# Side-chain swaps in a minibinder against ribosomal RNA methyltransferase H

The chosen site on ribosomal RNA large subunit methyltransferase H, from Candidatus Cloacimonadota, poses a problem of mixed chemistry. A strand bearing glutamates lies near a helix rich in positive charge, and an adjoining loop combines polar and hydrophobic side chains. A binder must accommodate all three while paying the cost of stripping water from charged groups. Nothing here is measured: all structures and outcomes are computed predictions.

Target sequence: MNLKILQIGKTREKWIQQGIQMYLTRLEPYLKIEVEEIPSVSILNVDSQAVVKAKEASKCLKRINSDDYVILLDEQGEEQTSLEFANFLAGLSGKKKIVFVIGGTYGTHQSIKEQADYSLKLSAMTFTHEMAKLILLEQLYRAEMINHKRPYHY

Starting binder sequence: GNAQIRAEIARLEAEQVKGERLIARHQRKIRRFRRQLAGVRGGSWGDDVERRKLNNRISDAQDDIASLRLSLVLVREKKADYERQLAANA

This is the structural model for those sequences.
């Protein structure tokens, strides 16, 4: 299964980057994971916040193919337990590529929401996009342990 | 008054300089990324990922240049409006 994690914005905290790398390494036997950060757009003071969101969405959509299965991380998305998430991912094994989209500080433009095949809510609580990426990777590892019947989830 | 209008013109002139510097920076990035892309010669999955990332960064820089040029049109139009206000107040 090929996965792409597409993040609007950068991971700034070194300890978070180390945690991300740890889970990427643990996942290597199970998943081909590409992580790509979309840098902030260059703007002038005349540009509105709406223009910034639209430009970020344009950069994001360029990285998504029409046959990708797109999962948007969204606070208004559907919640899943770890067992449900493991089953959900197993049901996607026929897809060529799964793309997780993590939005930026200003939220997600409607055009990205329209391209999503599924919207996932990690928690009722709000996390930074850096923490959301780390939590997503931990939950992917947990899902792989569940699906391969390896001890980790109890 | 006219003091505020002149202050706004100065601010917009600083924005023009900033926009031109950002365009030049993106043009340099495009040249750098194209050199890096030419250096990725293998056929591995990792090489394919690197080529895609570099192509995406080139495209991002090209789009940013286009957007900055449009924003600079707006800056120039606003400056011209303030300049007309000064002339009308003279």
């Amino acid at each position: 299964m090929n996965l792409k994690i597409l993040q609007i914005g950068k991971t700034r905290e070194k300890w978070i980057q180390q945690g991300i790398q740890m889970y990427l390494t643990r996942l290597e036997p199970y998943l081909k994971i590409e992580v790509e950060e979309i840098p902030s757009v260059s703007i002038l003071n005349v540009d509105s916040q709406a223009v910034v969101k639209a430009k970020e969405a344009s950069k994001c959509l360029k990285r998504i193919n029409s046959d990708d299965y797109v999962i948007l991380l969204d606070e208004q998305g559907e919640e899943q337990t770890s067992l449900e998430f493991a089953n959900f991912l197993a049901g996607l094994s026929g897809k060529k590529k799964i793309v997780f989209v993590i939005g930026g500080t200003y939220g997600t433009h409607q055009s990205i929401k329209e391209q999503a095949d599924y919207s996932l809510k990690l928690s009722a609580m709000t996390f930074t996009h850096e923490m959301a990426k780390l939590i997503l990777l931990e939950q992917l590892y947990r899902a792989e342990m569940i699906n391969h019947k390896r001890p980790y989830h109890y | 008054g006219n003091a505020q209008i002149r202050a706004e013109i100065a601010r917009l002139e600083a924005e023009q300089v900033k926009g031109e510097r950002l365009i030049a920076r993106h043009q340099r990035k495009i040249r750098r990324f194209r050199r890096q892309l030419a250096g990725v010669r293998g056929g591995s999955w990792g090489d394919d990922v690197e080529r895609r990332k570099l192509n995406n960064r080139i495209s991002d820089a090209q789009d940013d240049i286009a957007s900055l040029r449009l924003s600079l049109v707006l800056v120039r139009e606003k400056k011209a409006d303030y300049e007309r206000q000064l002339a009308a107040n003279a």

The 90-residue binder meets the target through two helices. The first lies along the target loop at Ser42, Leu44 and Asn45. The second runs from the strand at Lys32 to Glu36, past the helical residues Lys55, Lys59, Lys62 and Arg63, to the same loop. Each variant is built on and compared with the baseline, the best design up to that point. All swaps are in the binder.

Variant 1. Relative to the starting baseline, V49K with L72F is predicted to bind worse. Lys49 in the second helix still rests against target Glu34 but forms no salt bridge, and Phe72 touches target Leu44 as leucine does. Meanwhile binder Trp45 loses target Lys32, and the hydrogen bonds from binder Lys53 and Asn56 to the strand disappear. The larger side chains may disturb the seating of the helix.

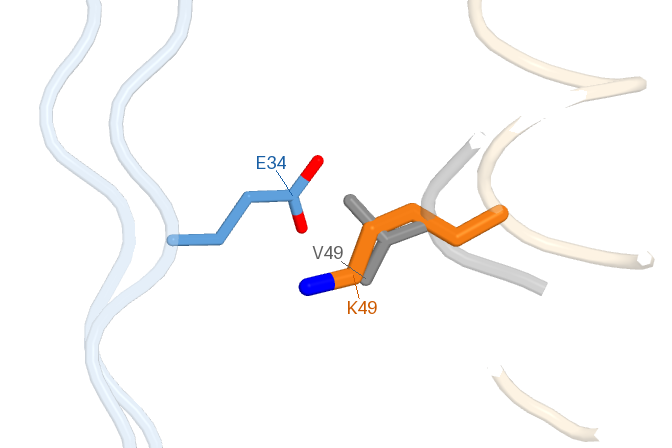
V49K beside target Glu34, with the old side chain gray, the new one orange and target residues blue, as in all close-ups. These views use one predicted model apiece and draw its polar contacts as dashes; some don't hold up in repeat predictions, and the text doesn't count them.

Variant 2. H26N with N56Y leaves the predicted hold on the target tighter. Asn26 in the first helix keeps the hydrogen bond to target Ser42, though not the histidine's packing. Tyr56 in the second gives up a hydrogen bond to target Glu36 and lies against Lys62 as well as Arg63, whose long side chains plausibly suit an aromatic ring. Binder Asp64 also gains hydrogen bonds to the backbone and side chain of target Ser42. Neither swap can be credited alone, and both enter the baseline.

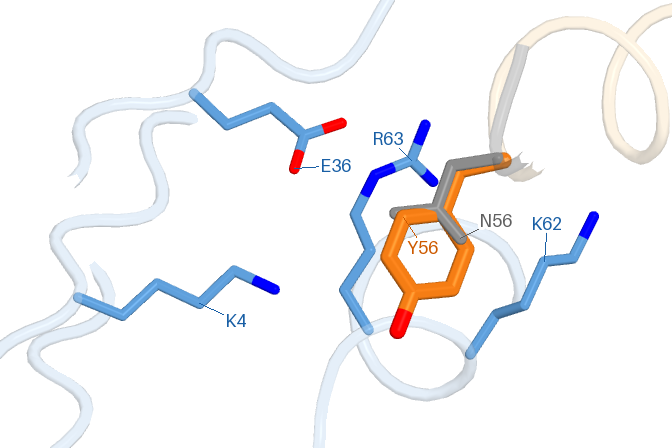
N56Y with target Lys4, Glu36, Lys62 and Arg63.

Variant 3. The binder bearing V49N and S59Q is expected to stick far worse than the baseline. Asn49 only grazes target Glu34, against which valine packs, and Gln59 leans on target Lys62 without the serine's hydrogen bond. A new salt bridge from binder Arg52 to target Glu36 apparently does not compensate.

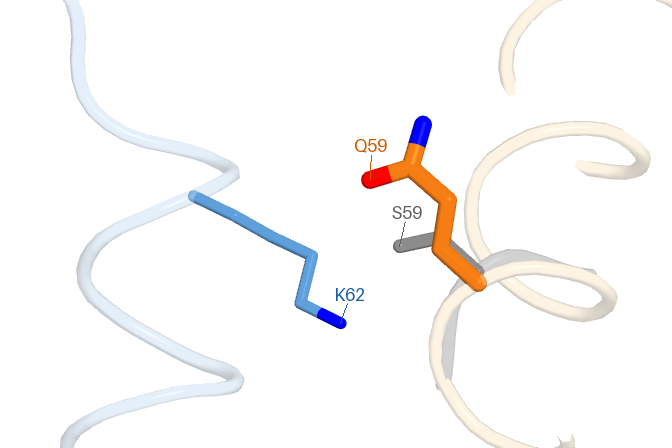
S59Q next to target Lys62.

Variant 4. D64G produces far looser computed binding than the baseline. Asp64 in the second helix links two parts of the target, forming a salt bridge with Lys59 and hydrogen bonds with Ser42. Glycine makes no lasting contact, and binder Asn26 and Leu68 lose Ser42 too. This isolated swap suggests that the aspartate anchors the loop, although glycine may also weaken the helix.

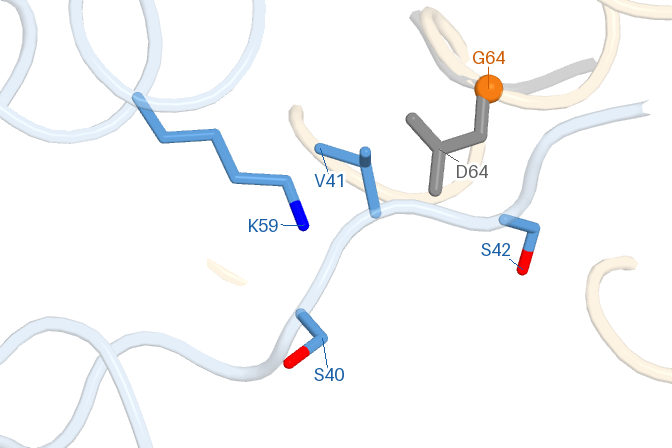
D64G with target Ser40, Val41, Ser42 and Lys59.

Variant 5. With Y56D and D60Y, the binder is predicted to bind far more loosely. The swaps remove the ring that lies on target Lys62 and Arg63 and the carboxylate that pairs with both. No reliable bound arrangement emerges, so the new contacts are unknown, but ring and charge do not appear interchangeable between these positions.

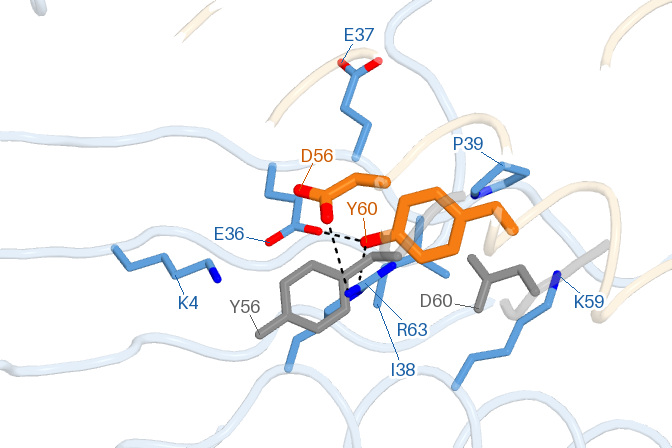
D60Y and Y56D amid target residues including Glu36, Pro39, Lys59 and Arg63.

Variant 6. In the model, E15A, R52I, Y56A and L68I together render the binder far less sticky. In the baseline, Glu15 hydrogen-bonds to target Asn45, Arg52 pairs with Glu34, Tyr56 covers Lys62 and Arg63, and Leu68 sits against Ser42 and Leu44. The variant cannot be placed with confidence, and the loss cannot be traced to one swap.

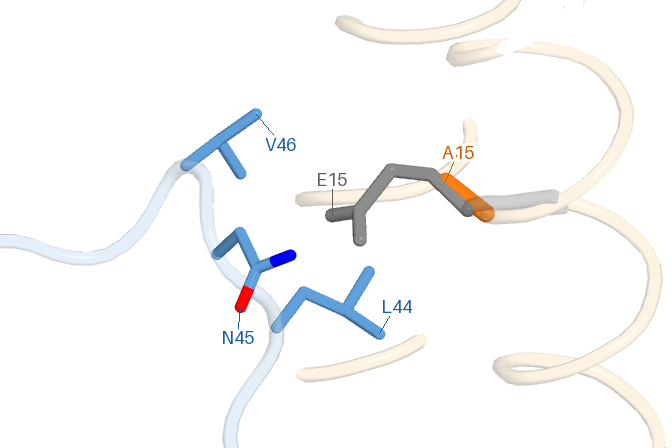
E15A near target Leu44, Asn45 and Val46, with the variant laid onto the baseline pose.

Variant 7. Against the baseline, N26L with W45R is computed to bind far worse. Leucine cannot supply the hydrogen bond from position 26 to target Ser42, and binder Asp64 loses that serine as well. Arg45 replaces a ring resting on target Lys32 and Glu34 with a positive charge close to Lys32, a likely repulsion. The backbone of binder Ser59 gains a hydrogen bond to target Lys62, seemingly to little effect.

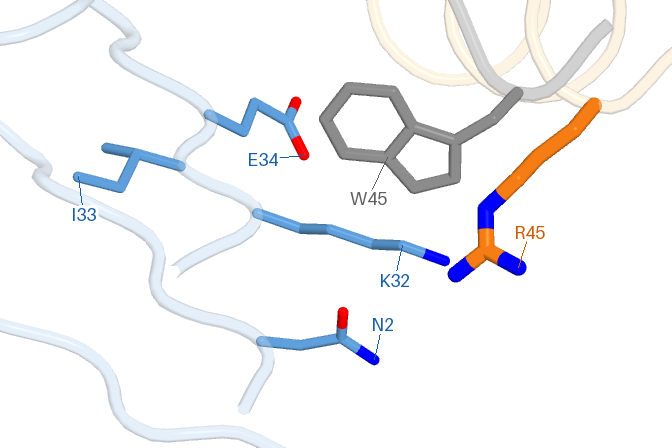
W45R with target Asn2, Lys32, Ile33 and Glu34.

Variant 8. K18S, L22F, R52K and Y56D leave the modelled grip far looser. In the baseline's first helix, Lys18 packs against target Leu44, and Leu22 just brushes Ile43 and Leu44. The other swaps alter the partner of target Glu34 and again remove the tyrosine ring. With no dependable placement, even the conservative R52K cannot be judged separately.

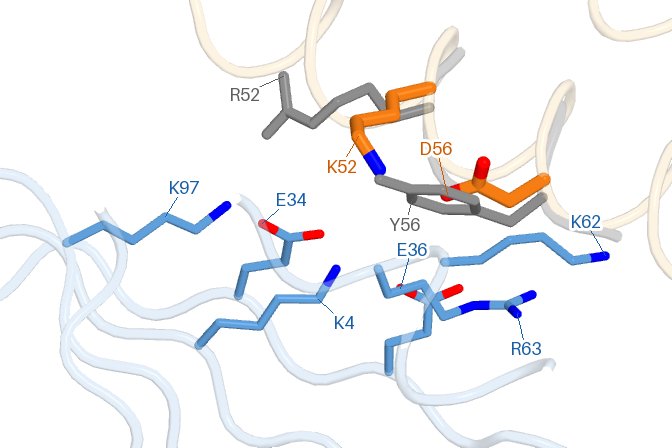
Y56D and R52K with target Lys4, Glu34, Glu36, Lys62, Arg63 and Lys97.

Variant 9. The binder carrying K53R and D60S is predicted to stick far worse than the baseline. Lys53 hydrogen-bonds to the backbone of target Val35 and lies against Glu36, while Asp60 pairs with target Lys62 and Arg63. The new contacts are unresolved. Loss of the negative charge is a plausible cause, shared with variant 5, but the bulkier arginine may contribute.

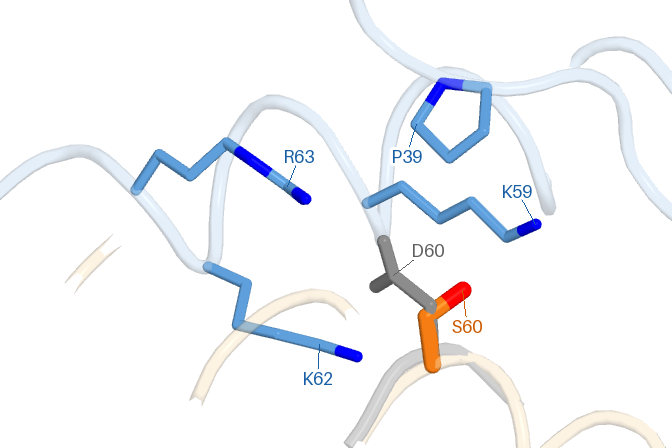
D60S near target Pro39, Lys59, Lys62 and Arg63, with the variant laid onto the baseline pose.

Variant 10. Q16E gives predicted binding roughly equivalent to the baseline. Neither glutamine nor glutamate at this first-helix position makes a persistent target contact, which probably explains the indifference. The swap is not retained.

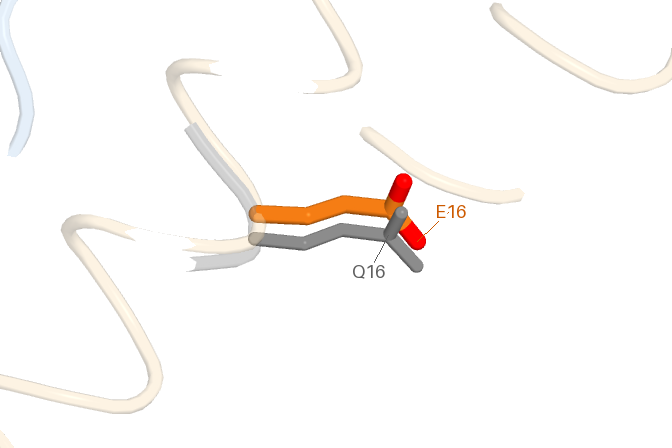
Q16E, with no target residue close enough to be drawn.

Variant 11. With K18Y, N26Y, Y56N and D64L, the binder is expected to bind far more loosely. Both polar partners of target Ser42 become bulkier, the salt bridge to target Lys59 is no longer possible, and the residues facing target Leu44, Lys62 and Arg63 change. The model finds no trustworthy pose. The result agrees with variant 4 without isolating any swap.

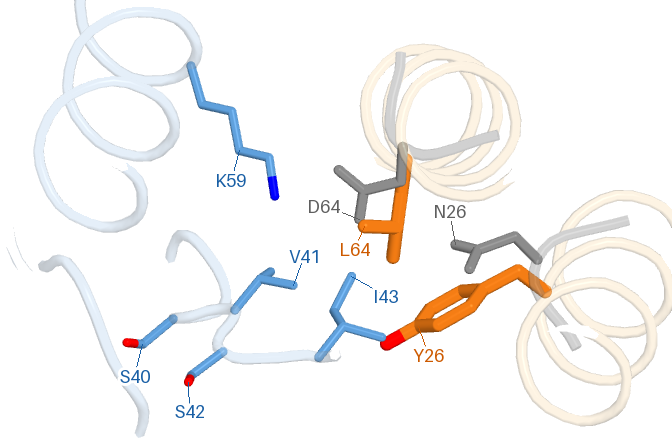
D64L and N26Y with target Ser40 to Ile43 and Lys59.

Variant 12. K53Q makes the modelled binder stickier than the baseline. Gln53 preserves the hydrogen bond to the backbone of target Val35 and the packing on Glu36, and adds a hydrogen bond to Glu34. Despite its charge, the lysine forms no salt bridge with either glutamate, so a neutral amide probably fits this strand better and costs less to bury. The swap joins the baseline.

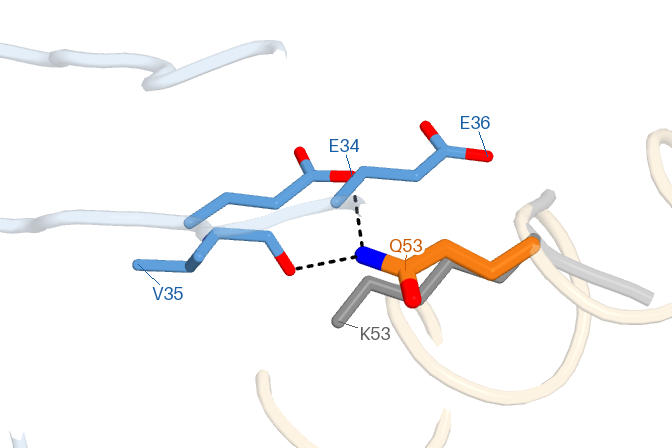
K53Q with target Glu34, Val35 and Glu36.

Variant 13. Compared with this new baseline, G19S with Y56A is expected to bind worse. Ala56 still touches target Arg63 but no longer reaches Lys62. In the first helix, Ser19 lacks even the glycine's faint contact with target Leu44, and nearby Glu15 loses its grip on target Asn45. Either the reduced packing or the loosened loop could account for the decline.

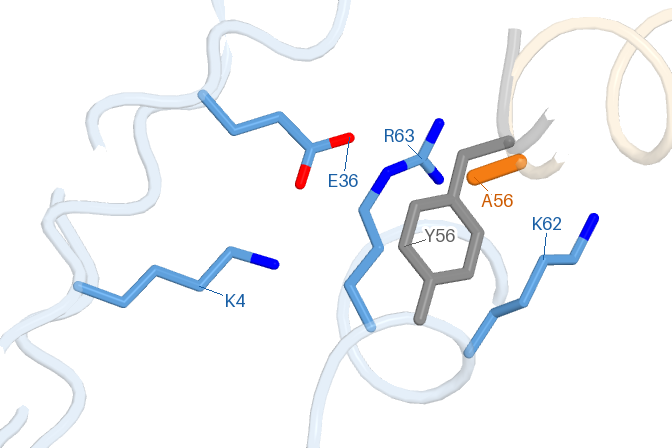
Y56A with target Lys4, Glu36, Lys62 and Arg63.

Variant 14. E15K with R52E leaves the predicted hold looser. Lys15 keeps a hydrogen bond to target Asn45 but loses the backbone bond and the packing. Glu52 removes a positive charge near target Lys4 and Lys97, yet turns the salt bridge with Glu34 into a likely repulsion. Binder Lys18 and Asp64 also shed hydrogen bonds to target Asn45 and Ser42, respectively.

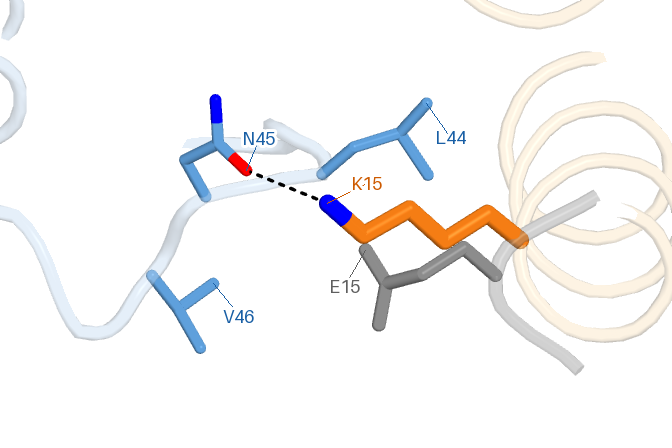
E15K with target Leu44, Asn45 and Val46.

Variant 15. The binder bearing R11F, R25E, R32E and N55R is expected to stick better than the baseline. Phe11 in the first helix packs against target Asn45 and Val46, where arginine has no stable contact. The other three positions stay clear of the target before and after, and binder Ser59 stops packing on target Lys62. The ring is the most direct explanation, but the lower net positive charge may also help near a basic surface. All four swaps are kept.

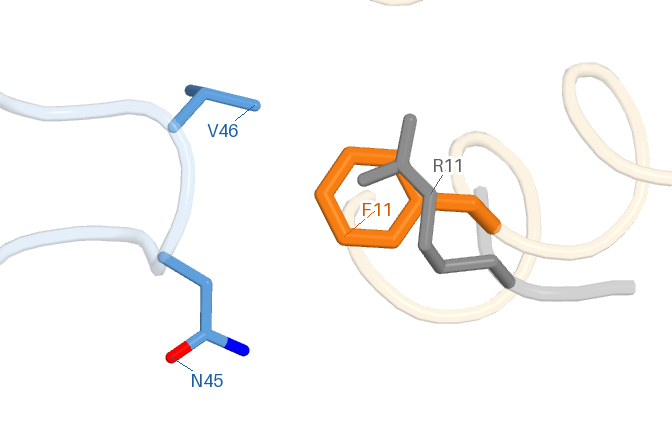
R11F with target Asn45 and Val46.

Variant 15 is the best design overall, combining R11F, R25E, H26N, R32E, K53Q, N55R and N56Y. Its interface is modelled with confidence, and it is predicted to bind far better than the starting design.

Final binder sequence: GNAQIRAEIAFLEAEQVKGERLIAENQRKIREFRRQLAGVRGGSWGDDVERRQLRYRISDAQDDIASLRLSLVLVREKKADYERQLAANA

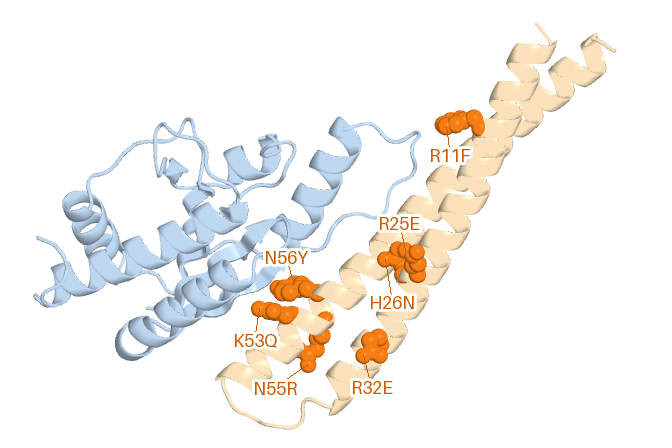
The final complex, with the target pale blue, the binder pale orange and side chains that differ from the start as orange spheres.

The predictions favor a binder that matches each part of the site separately. At the target's basic helix, they favor carboxylates at binder positions 60, 63 and 64, an aromatic ring at 56 and a small hydrogen-bonding residue at 59. Along the strand, they favor Trp45 and Val49 for packing, Arg52 opposite target Glu34 and a neutral amide at 53. At the loop, they favor binder Asn26 and Asp64 around target Ser42, Lys18 and Leu68 against Leu44, and Glu15 and Phe11 over Asn45 and Val46.

Only Asp64 and Gln53 are supported by single swaps; the other preferences rest on combined swaps or modelled contacts. The predictions argue against removing the carboxylates at 60 or 64, shrinking the ring at 56, giving target Ser42 nonpolar partners in place of polar ones, and placing like charges beside target Lys32 or Glu34.